# Side-chain recognition between a nanobody and a STAS domain

The target was a STAS domain-containing protein from Sulfitobacter.

Target sequence: MTCKIMLSDRLHSGKADDLIRLLAQKSGQDITIDGLKVLSVGARAAEILLRFQRFCLSSGHVFQIEASPDFVDDLRLMGMAEALLGGEQPL

Starting nanobody, numbered sequentially along the chain: EVQLVESGGGVVQPGGSLRLSCVASRINLAYRDMAWYRQTPGNQRDWLATIHMFYKTKYADSVKGRFTVSRDNAKNTVYLQMNSLRPEDTALYYCRDEDGNYWGQGTLVTVSS

Modelled complex:
Amino acid sequence: MTCKIMLSDRLHSGKADDLIRLLAQKSGQDITIDGLKVLSVGARAAEILLRFQRFCLSSGHVFQIEASPDFVDDLRLMGMAEALLGGEQPL
Amino acid sequence: EVQLVESGGGVVQPGGSLRLSCVASRINLAYRDMAWYRQTPGNQRDWLATIHMFYKTKYADSVKGRFTVSRDNAKNTVYLQMNSLRPEDTALYYCRDEDGNYWGQGTLVTVSS
Repeated sequence: MTCKIMLSDRLHSGKADDLIRLLAQKSGQDITIDGLKVLSVGARAAEILLRFQRFCLSSGHVFQIEASPDFVDDLRLMGMAEALLGGEQPL
Repeated sequence: EVQLVESGGGVVQPGGSLRLSCVASRINLAYRDMAWYRQTPGNQRDWLATIHMFYKTKYADSVKGRFTVSRDNAKNTVYLQMNSLRPEDTALYYCRDEDGNYWGQGTLVTVSS
């Protein structure tokens, strides 16, 4: 059973610790990030998601993001789209 | 420049407890895997405990059940709670930013009767 985590429409650095705690509470299971409502994402939030992806994969769990076009565009501008969205690694 | 400052070391009798603190400046610990190490003279630094960015903890067998690592990201601080201390726990204790490879200066713990 995959845990789905709903993201807010604006992911900014001022809420970084809240995002870290939310993700930590859901760790230890397969994760789908619901980012379909995201209008913008900051670099710190994107880095947190990348770190969480690595954490999930190192624990043998699936991590994937359902990203809105705006979410994809922001990740591309930061050079993170391939890392966060380009790989599908169901294990 | 990144600085890690350990404190809370001191002299304690066997069976006693101490709580070490590691306060960081110029980095946000919330994004870091942090660890505690210790070193006796003439030896390499020994890993003791790690607390991951997402709060998963790991311990060396020699301290498991006696030491607890924790973090308070609001205070930019990592802690090591040391219980049931033994003479062999006497060492200089360091915290380390595992991601940036920064070390503190260390705080001395002496366990003796």

All structures and binding effects described here were predicted by computation, not measured.

## Design 1: H52N

In silico, the H52N variant's affinity improved over the starting nanobody. In CDR2, His52 had rested against the target's Phe55, which the smaller Asn52 only grazed, and the binder's Met53 lost contact with target Ile48. Lost contacts do not readily explain a gain, although a smaller residue may have eased crowding. H52N became the parent sequence.

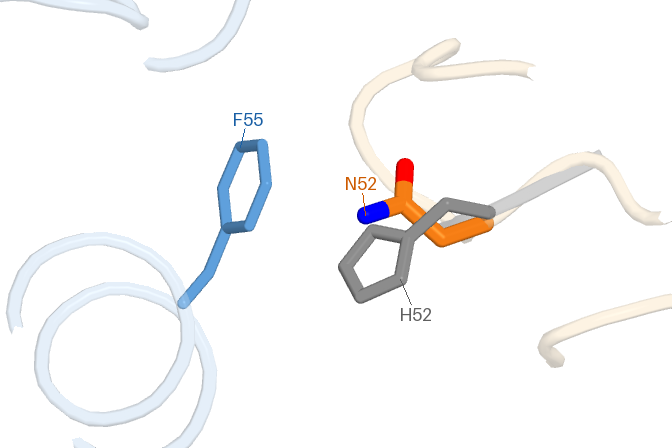
H52N beside target Phe55, with the old side chain in gray, the new one in orange and target residues in blue. Dashes in these pictures mark polar contacts in a single prediction; the discussion ignores those that don't recur across predictions.

## Design 2: F54Y

The F54Y form of the binder was predicted to grip the target far less tightly. Phe54 of CDR2 had nestled among the target's Ile20, Leu23, Ala24, Ile48, Arg51, Phe52 and Phe55. With tyrosine, no reliable binding arrangement emerged. This largely nonpolar pocket probably offered the added hydroxyl neither room nor a partner. Phe54 stayed.

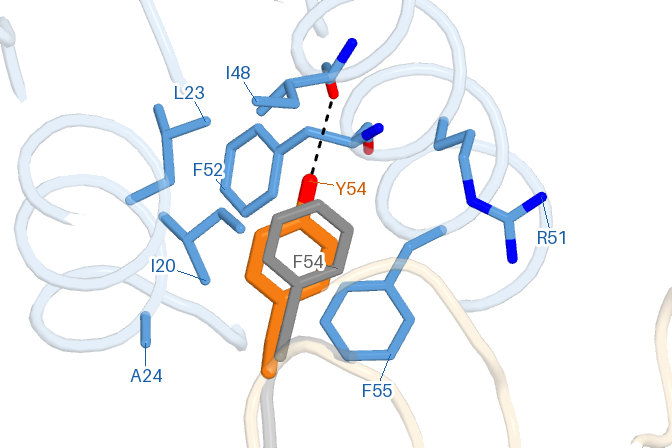
F54Y among target Ile20, Leu23, Ala24, Ile48, Arg51, Phe52 and Phe55.

## Design 3: D33N

It seemed from the modelling that D33N left affinity lower. Asp33 of CDR1 had formed a salt bridge with target Arg51, whereas neutral Asn33 found no lasting partner. The binder's Asp99 also lost its bridge to Arg51, and a new hydrogen bond from its Tyr31 to target Arg44 did not compensate. Since asparagine is nearly the same shape, the charge probably mattered. Asp33 was retained.

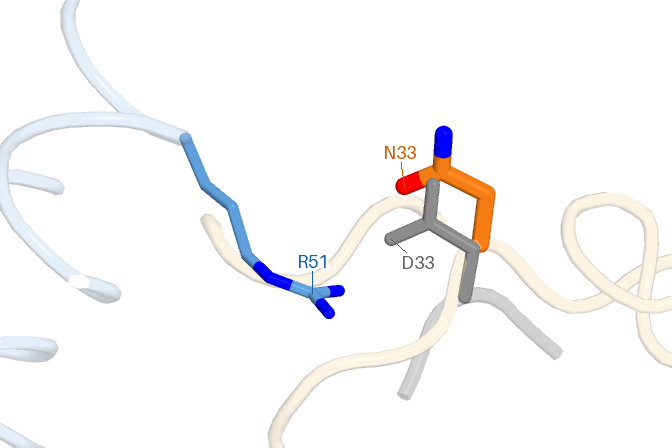
D33N near target Arg51.

## Design 4: K56L

The K56L mutant was expected to bind less avidly than the parent sequence. Lysine and leucine at this CDR2 position both lay against target Phe55, so the contacts did not explain the decline. A branched aliphatic group may have met the ring less well than lysine's flexible, charged chain. The change was dropped.

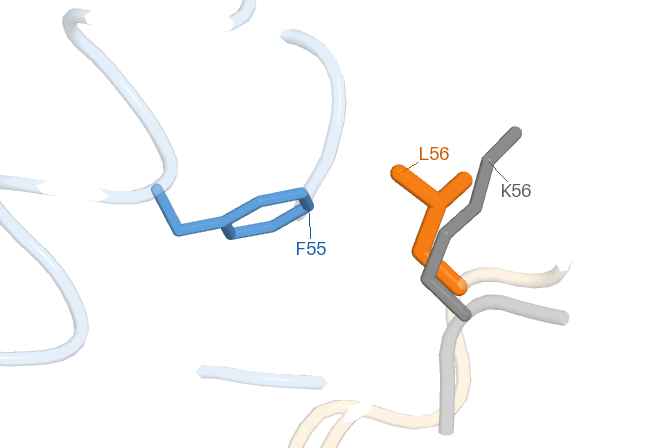
K56L next to target Phe55.

## Design 5: Y31K/D33E/F54L

In silico, the Y31K/D33E/F54L variant's affinity fell far below that of the parent sequence, and the binder could not be placed with confidence. The changes removed Tyr31 from the target's Ala16, Ile20, Arg44 and Ile48, lengthened the acid that had paired with target Arg51, and took the Phe54 ring out of its pocket. This design alone could not apportion the loss, and none was kept.

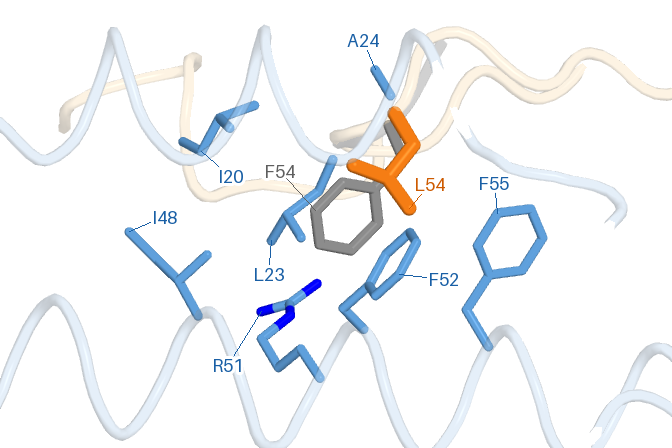
F54L, laid onto the parent's pose, with target residues including Ile20, Ile48, Phe52 and Phe55.

## Design 6: R32E

The R32E form was predicted to grip the target about as tightly as the parent sequence. Arginine and glutamate at this CDR1 position each merely brushed target Arg51. Indifference to a charge reversal suggested that the side chain lay outside the working interface. Arg32 remained.

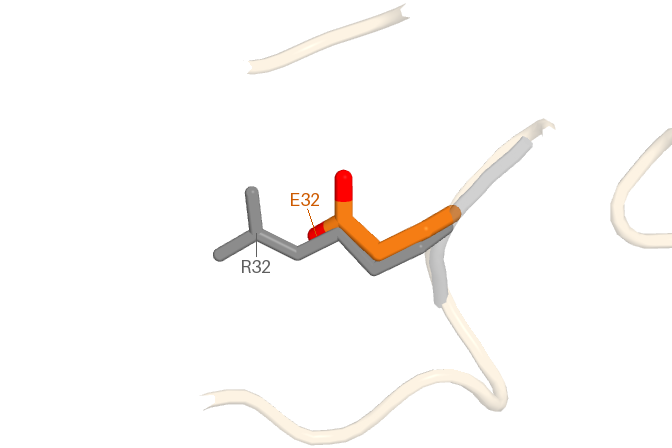
R32E, with no target residue close enough to be drawn.

## Design 7: Y31K

By computation, Y31K on its own appeared to leave affinity much lower. Tyr31 of CDR1 had covered the target's Ala16, Ile20, Arg44 and Ile48 while its backbone hydrogen-bonded to Arg51. Lys31 yielded no dependable model of the complex, plausibly because it brought a positive charge between nonpolar residues and arginines. This change alone could thus have accounted for the loss in design 5, and it was discarded.

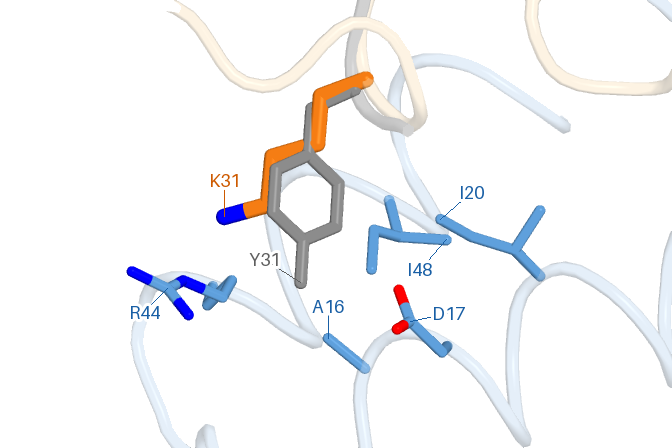
Y31K with target Ala16, Asp17, Ile20, Arg44 and Ile48.

## Design 8: A30I/Y31L/M53I

The A30I/Y31L/M53I mutant was expected to bind more avidly than the parent sequence. In CDR1, Ala30 had only skimmed the target's Asp17 and Ile20, while Ile30 settled against these and Ala16. Leu31 kept the backbone hydrogen bond to target Arg51 and the contact with Ile48, exchanging Ala16, Ile20 and Arg44 for Glu47. In CDR2, Ile53 stayed against target Arg51 but gave up methionine's contact with Ile20.

Ile30 appeared to take over surface vacated by the other two, although no single change could be credited. All three entered the parent sequence.

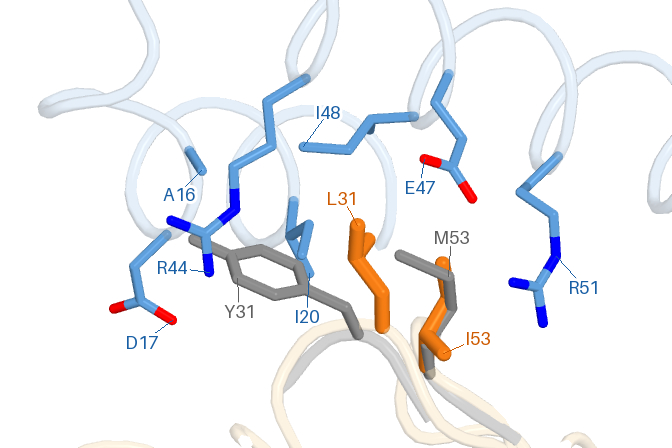
Y31L and M53I with target residues including Ile20, Glu47, Ile48 and Arg51.

## Design 9: N52K

In silico, the N52K variant's affinity declined sharply relative to the parent sequence. Lys52, like Asn52, made only glancing contact with target Phe55, and the binder's Tyr55 and framework Asn73 even gained hydrogen bonds to target Asp17. The contacts left the loss unexplained, though a long cationic chain may have been awkward near a site containing target Arg51. Asn52 stayed.

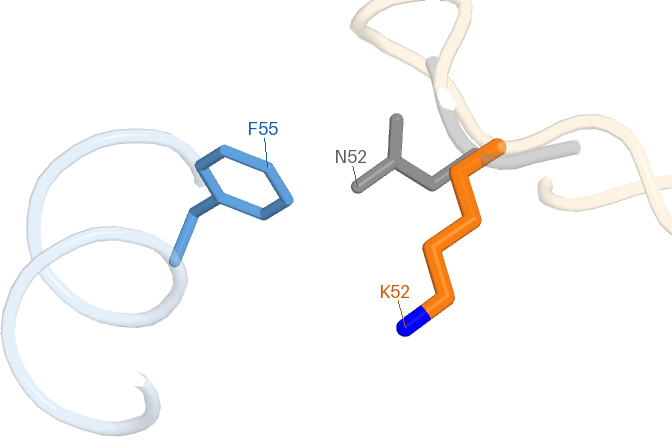
N52K beside target Phe55.

## Design 10: Y55L

The Y55L form was predicted to hold the target less tightly. The binder's Tyr55, in CDR2, had hydrogen-bonded to target Arg21, whereas Leu55 made no persistent contact. Leucine has no polar side-chain group to offer an arginine, which probably accounted for the decline. Tyrosine was retained.

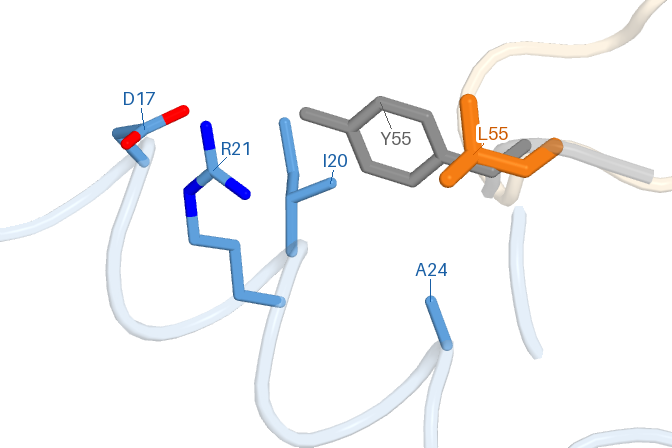
Y55L near target Asp17, Ile20, Arg21 and Ala24.

## Design 11: L31Q/F54M/D99G

The calculations suggested that L31Q/F54M/D99G left affinity far lower, and they produced no trustworthy complex. Polar glutamine replaced the leucine beside target Glu47 and Ile48, flexible methionine replaced the ring in the pocket, and glycine removed the CDR3 carboxylate that had paired with target Arg51. Any of these could have been costly, and all were set aside.

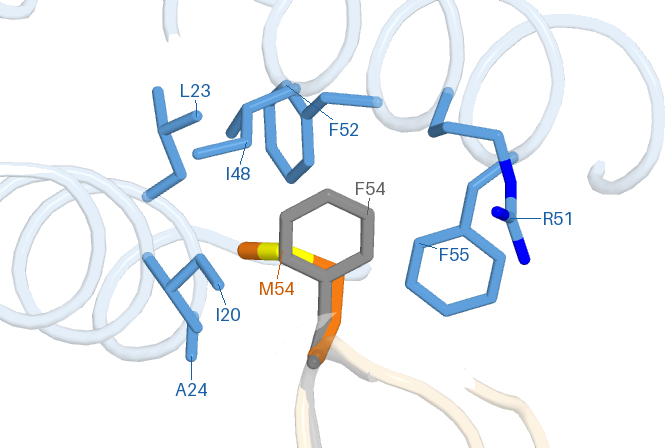
F54M, laid onto the parent's pose, with target residues including Ile20, Ile48, Phe52 and Phe55.

## Design 12: N52F

The N52F mutant was expected to bind less avidly than the parent sequence. Far from stacking on target Phe55, the new ring failed to maintain even asparagine's light touch. Histidine, lysine and phenylalanine had now all fared worse than asparagine here, suggesting a preference for a compact side chain. Asn52 again remained.

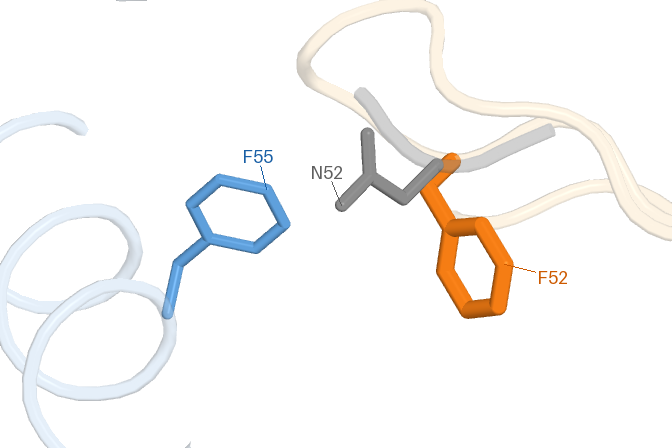
N52F beside target Phe55.

## Design 13: N28Y/I30L/Y55W

In silico, the N28Y/I30L/Y55W variant's affinity declined relative to the parent sequence. In CDR1, Tyr28 lost asparagine's marginal contact with target Arg44, and Leu30 still met target Asp17 and Ile20 but no longer Ala16. Trp55 leaned on target Ile20 and Ala24 in place of tyrosine's hydrogen bond to Arg21. The new packing apparently did not repay these losses, whose separate costs were unknown. None of the changes was adopted.

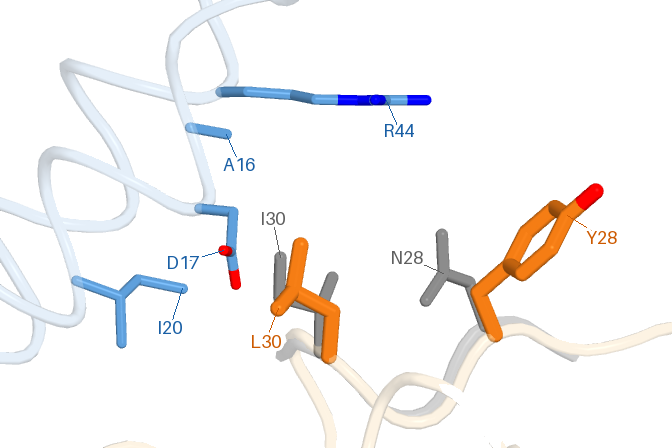
I30L and N28Y with target Ala16, Asp17, Ile20 and Arg44.

## Design 14: K56H

The K56H form was predicted to grip the target more tightly. His56 lay against target Phe55 as lysine had, and the binder's Leu31 gained contact with target Arg44. A flat imidazole may have matched the phenyl ring better than either lysine or leucine, although the shared contact could not establish this. K56H joined the parent sequence.

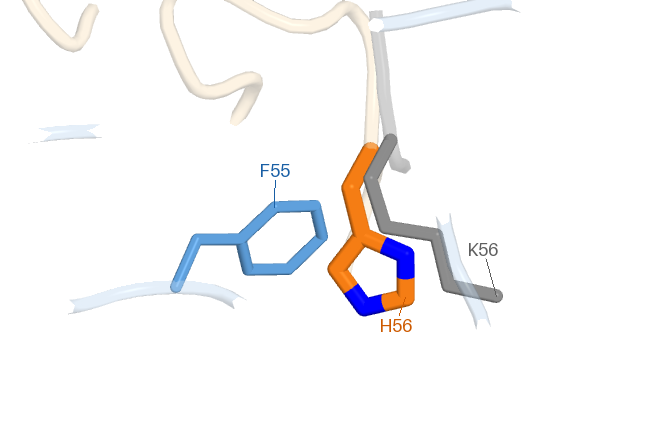
K56H next to target Phe55.

## Design 15: L31W/I53T/D99G

It appeared from the modelling that L31W/I53T/D99G left affinity much lower. Trp31 kept leucine's backbone hydrogen bond and its contacts with target Arg44 and Ile48, adding packing against Glu47 and Arg51. Thr53 shifted from target Arg51 to Ile20, and the binder's Asn73 gained a hydrogen bond to target Asp17.

Gly99, however, could not pair with Arg51, and Asp33 lost its salt bridge too. As in design 3, the bridges disappeared together, a plausible but unisolated cause of the decline. The parent sequence stood.

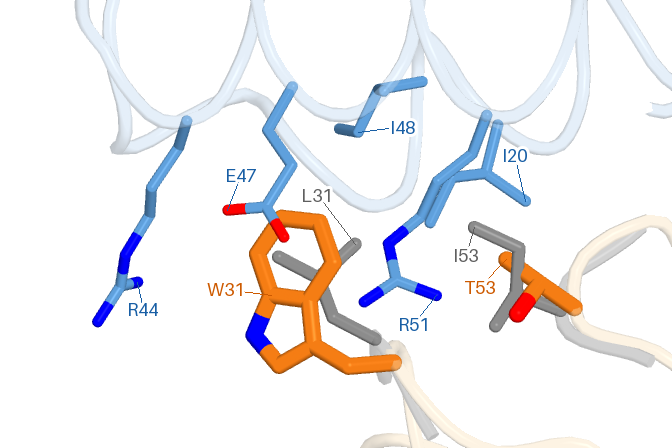
L31W and I53T with target Ile20, Arg44, Glu47, Ile48 and Arg51.

## Design 16: N101G

The N101G mutant was expected to bind about as well as the parent sequence. Neither asparagine nor glycine at this CDR3 position engaged the target in a lasting way, so there was presumably little to lose. Asn101 was left in place.

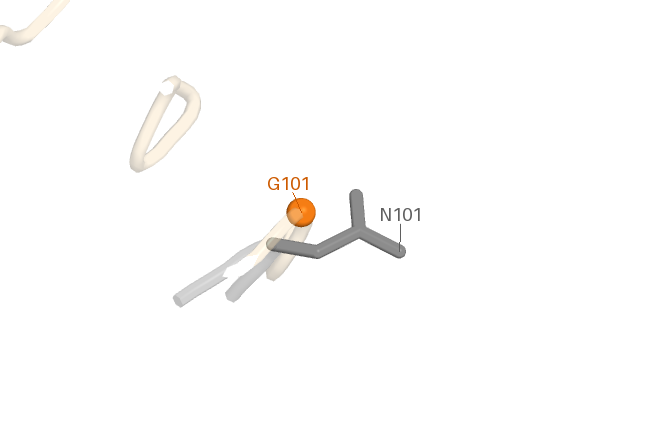
N101G, with no target residue near enough to be drawn.

## Design 17: L31F

In silico, the L31F variant's affinity fell below that of the parent sequence. Phe31 preserved leucine's contacts with target Arg44 and Ile48 and the backbone hydrogen bond to Arg51, and also reached Ala16. The contacts therefore gave no reason for the decline, though the ring may have fitted less comfortably beside the binder's Ile30. Leu31 was kept.

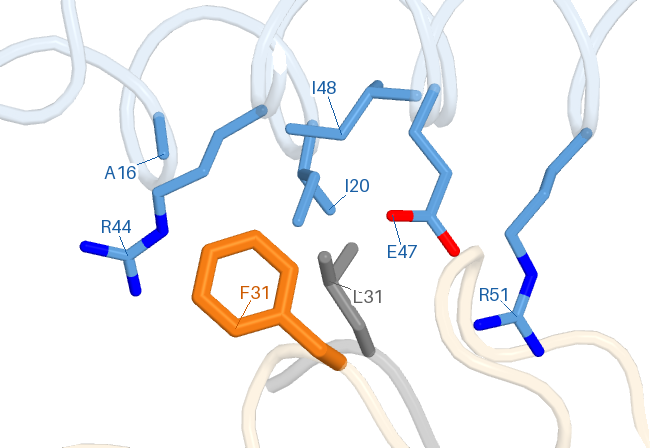
L31F with target Ala16, Ile20, Arg44, Glu47, Ile48 and Arg51.

## What the target asks of a binder

The best sequence was design 14, carrying A30I/Y31L/H52N/M53I/K56H. It was predicted to bind far better than the starting nanobody, with moderate confidence in the modelled interface.

Final sequence: EVQLVESGGGVVQPGGSLRLSCVASRINLILRDMAWYRQTPGNQRDWLATINIFYHTKYADSVKGRFTVSRDNAKNTVYLQMNSLRPEDTALYYCRDEDGNYWGQGTLVTVSS

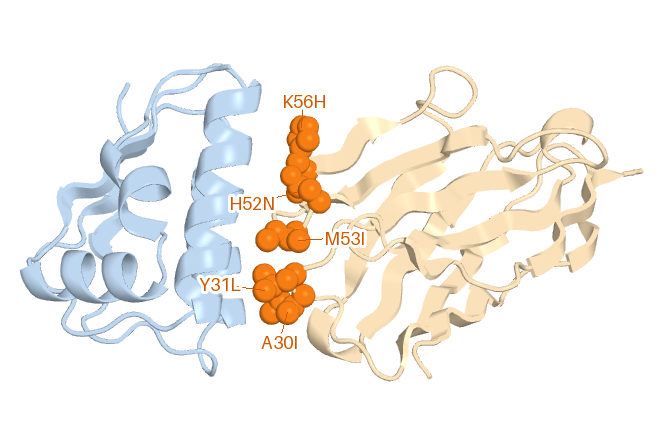
The final complex, with the target in pale blue, the binder in pale orange and side chains that differ from the start as orange spheres.

On this helical surface, the predictions favored a nonpolar anchor flanked by charge pairing. The binder's Phe54 filled the pocket lined by target Ile20, Leu23, Ala24, Ile48, Arg51, Phe52 and Phe55. Target Arg51 drew salt bridges from Asp33 and Asp99, a hydrogen bond from the backbone of residue 31, and packing from Ile53. Branched aliphatic side chains, favored as a set with Ile53, covered the adjoining surface: Ile30 over target Ala16, Asp17 and Ile20, and Leu31 over Arg44 and Ile48.

Elsewhere in the binder, the predictions preferred compact asparagine at 52, histidine at 56 against target Phe55, and tyrosine at 55, which could hydrogen-bond to target Arg21. Positions 32 and 101 tolerated the changes tried. The features to avoid were a hydroxyl on the anchoring ring, lysine at 31 or 52, phenylalanine at either in place of Leu31 or Asn52, leucine at 55 or 56, and loss of the acidic partners of target Arg51.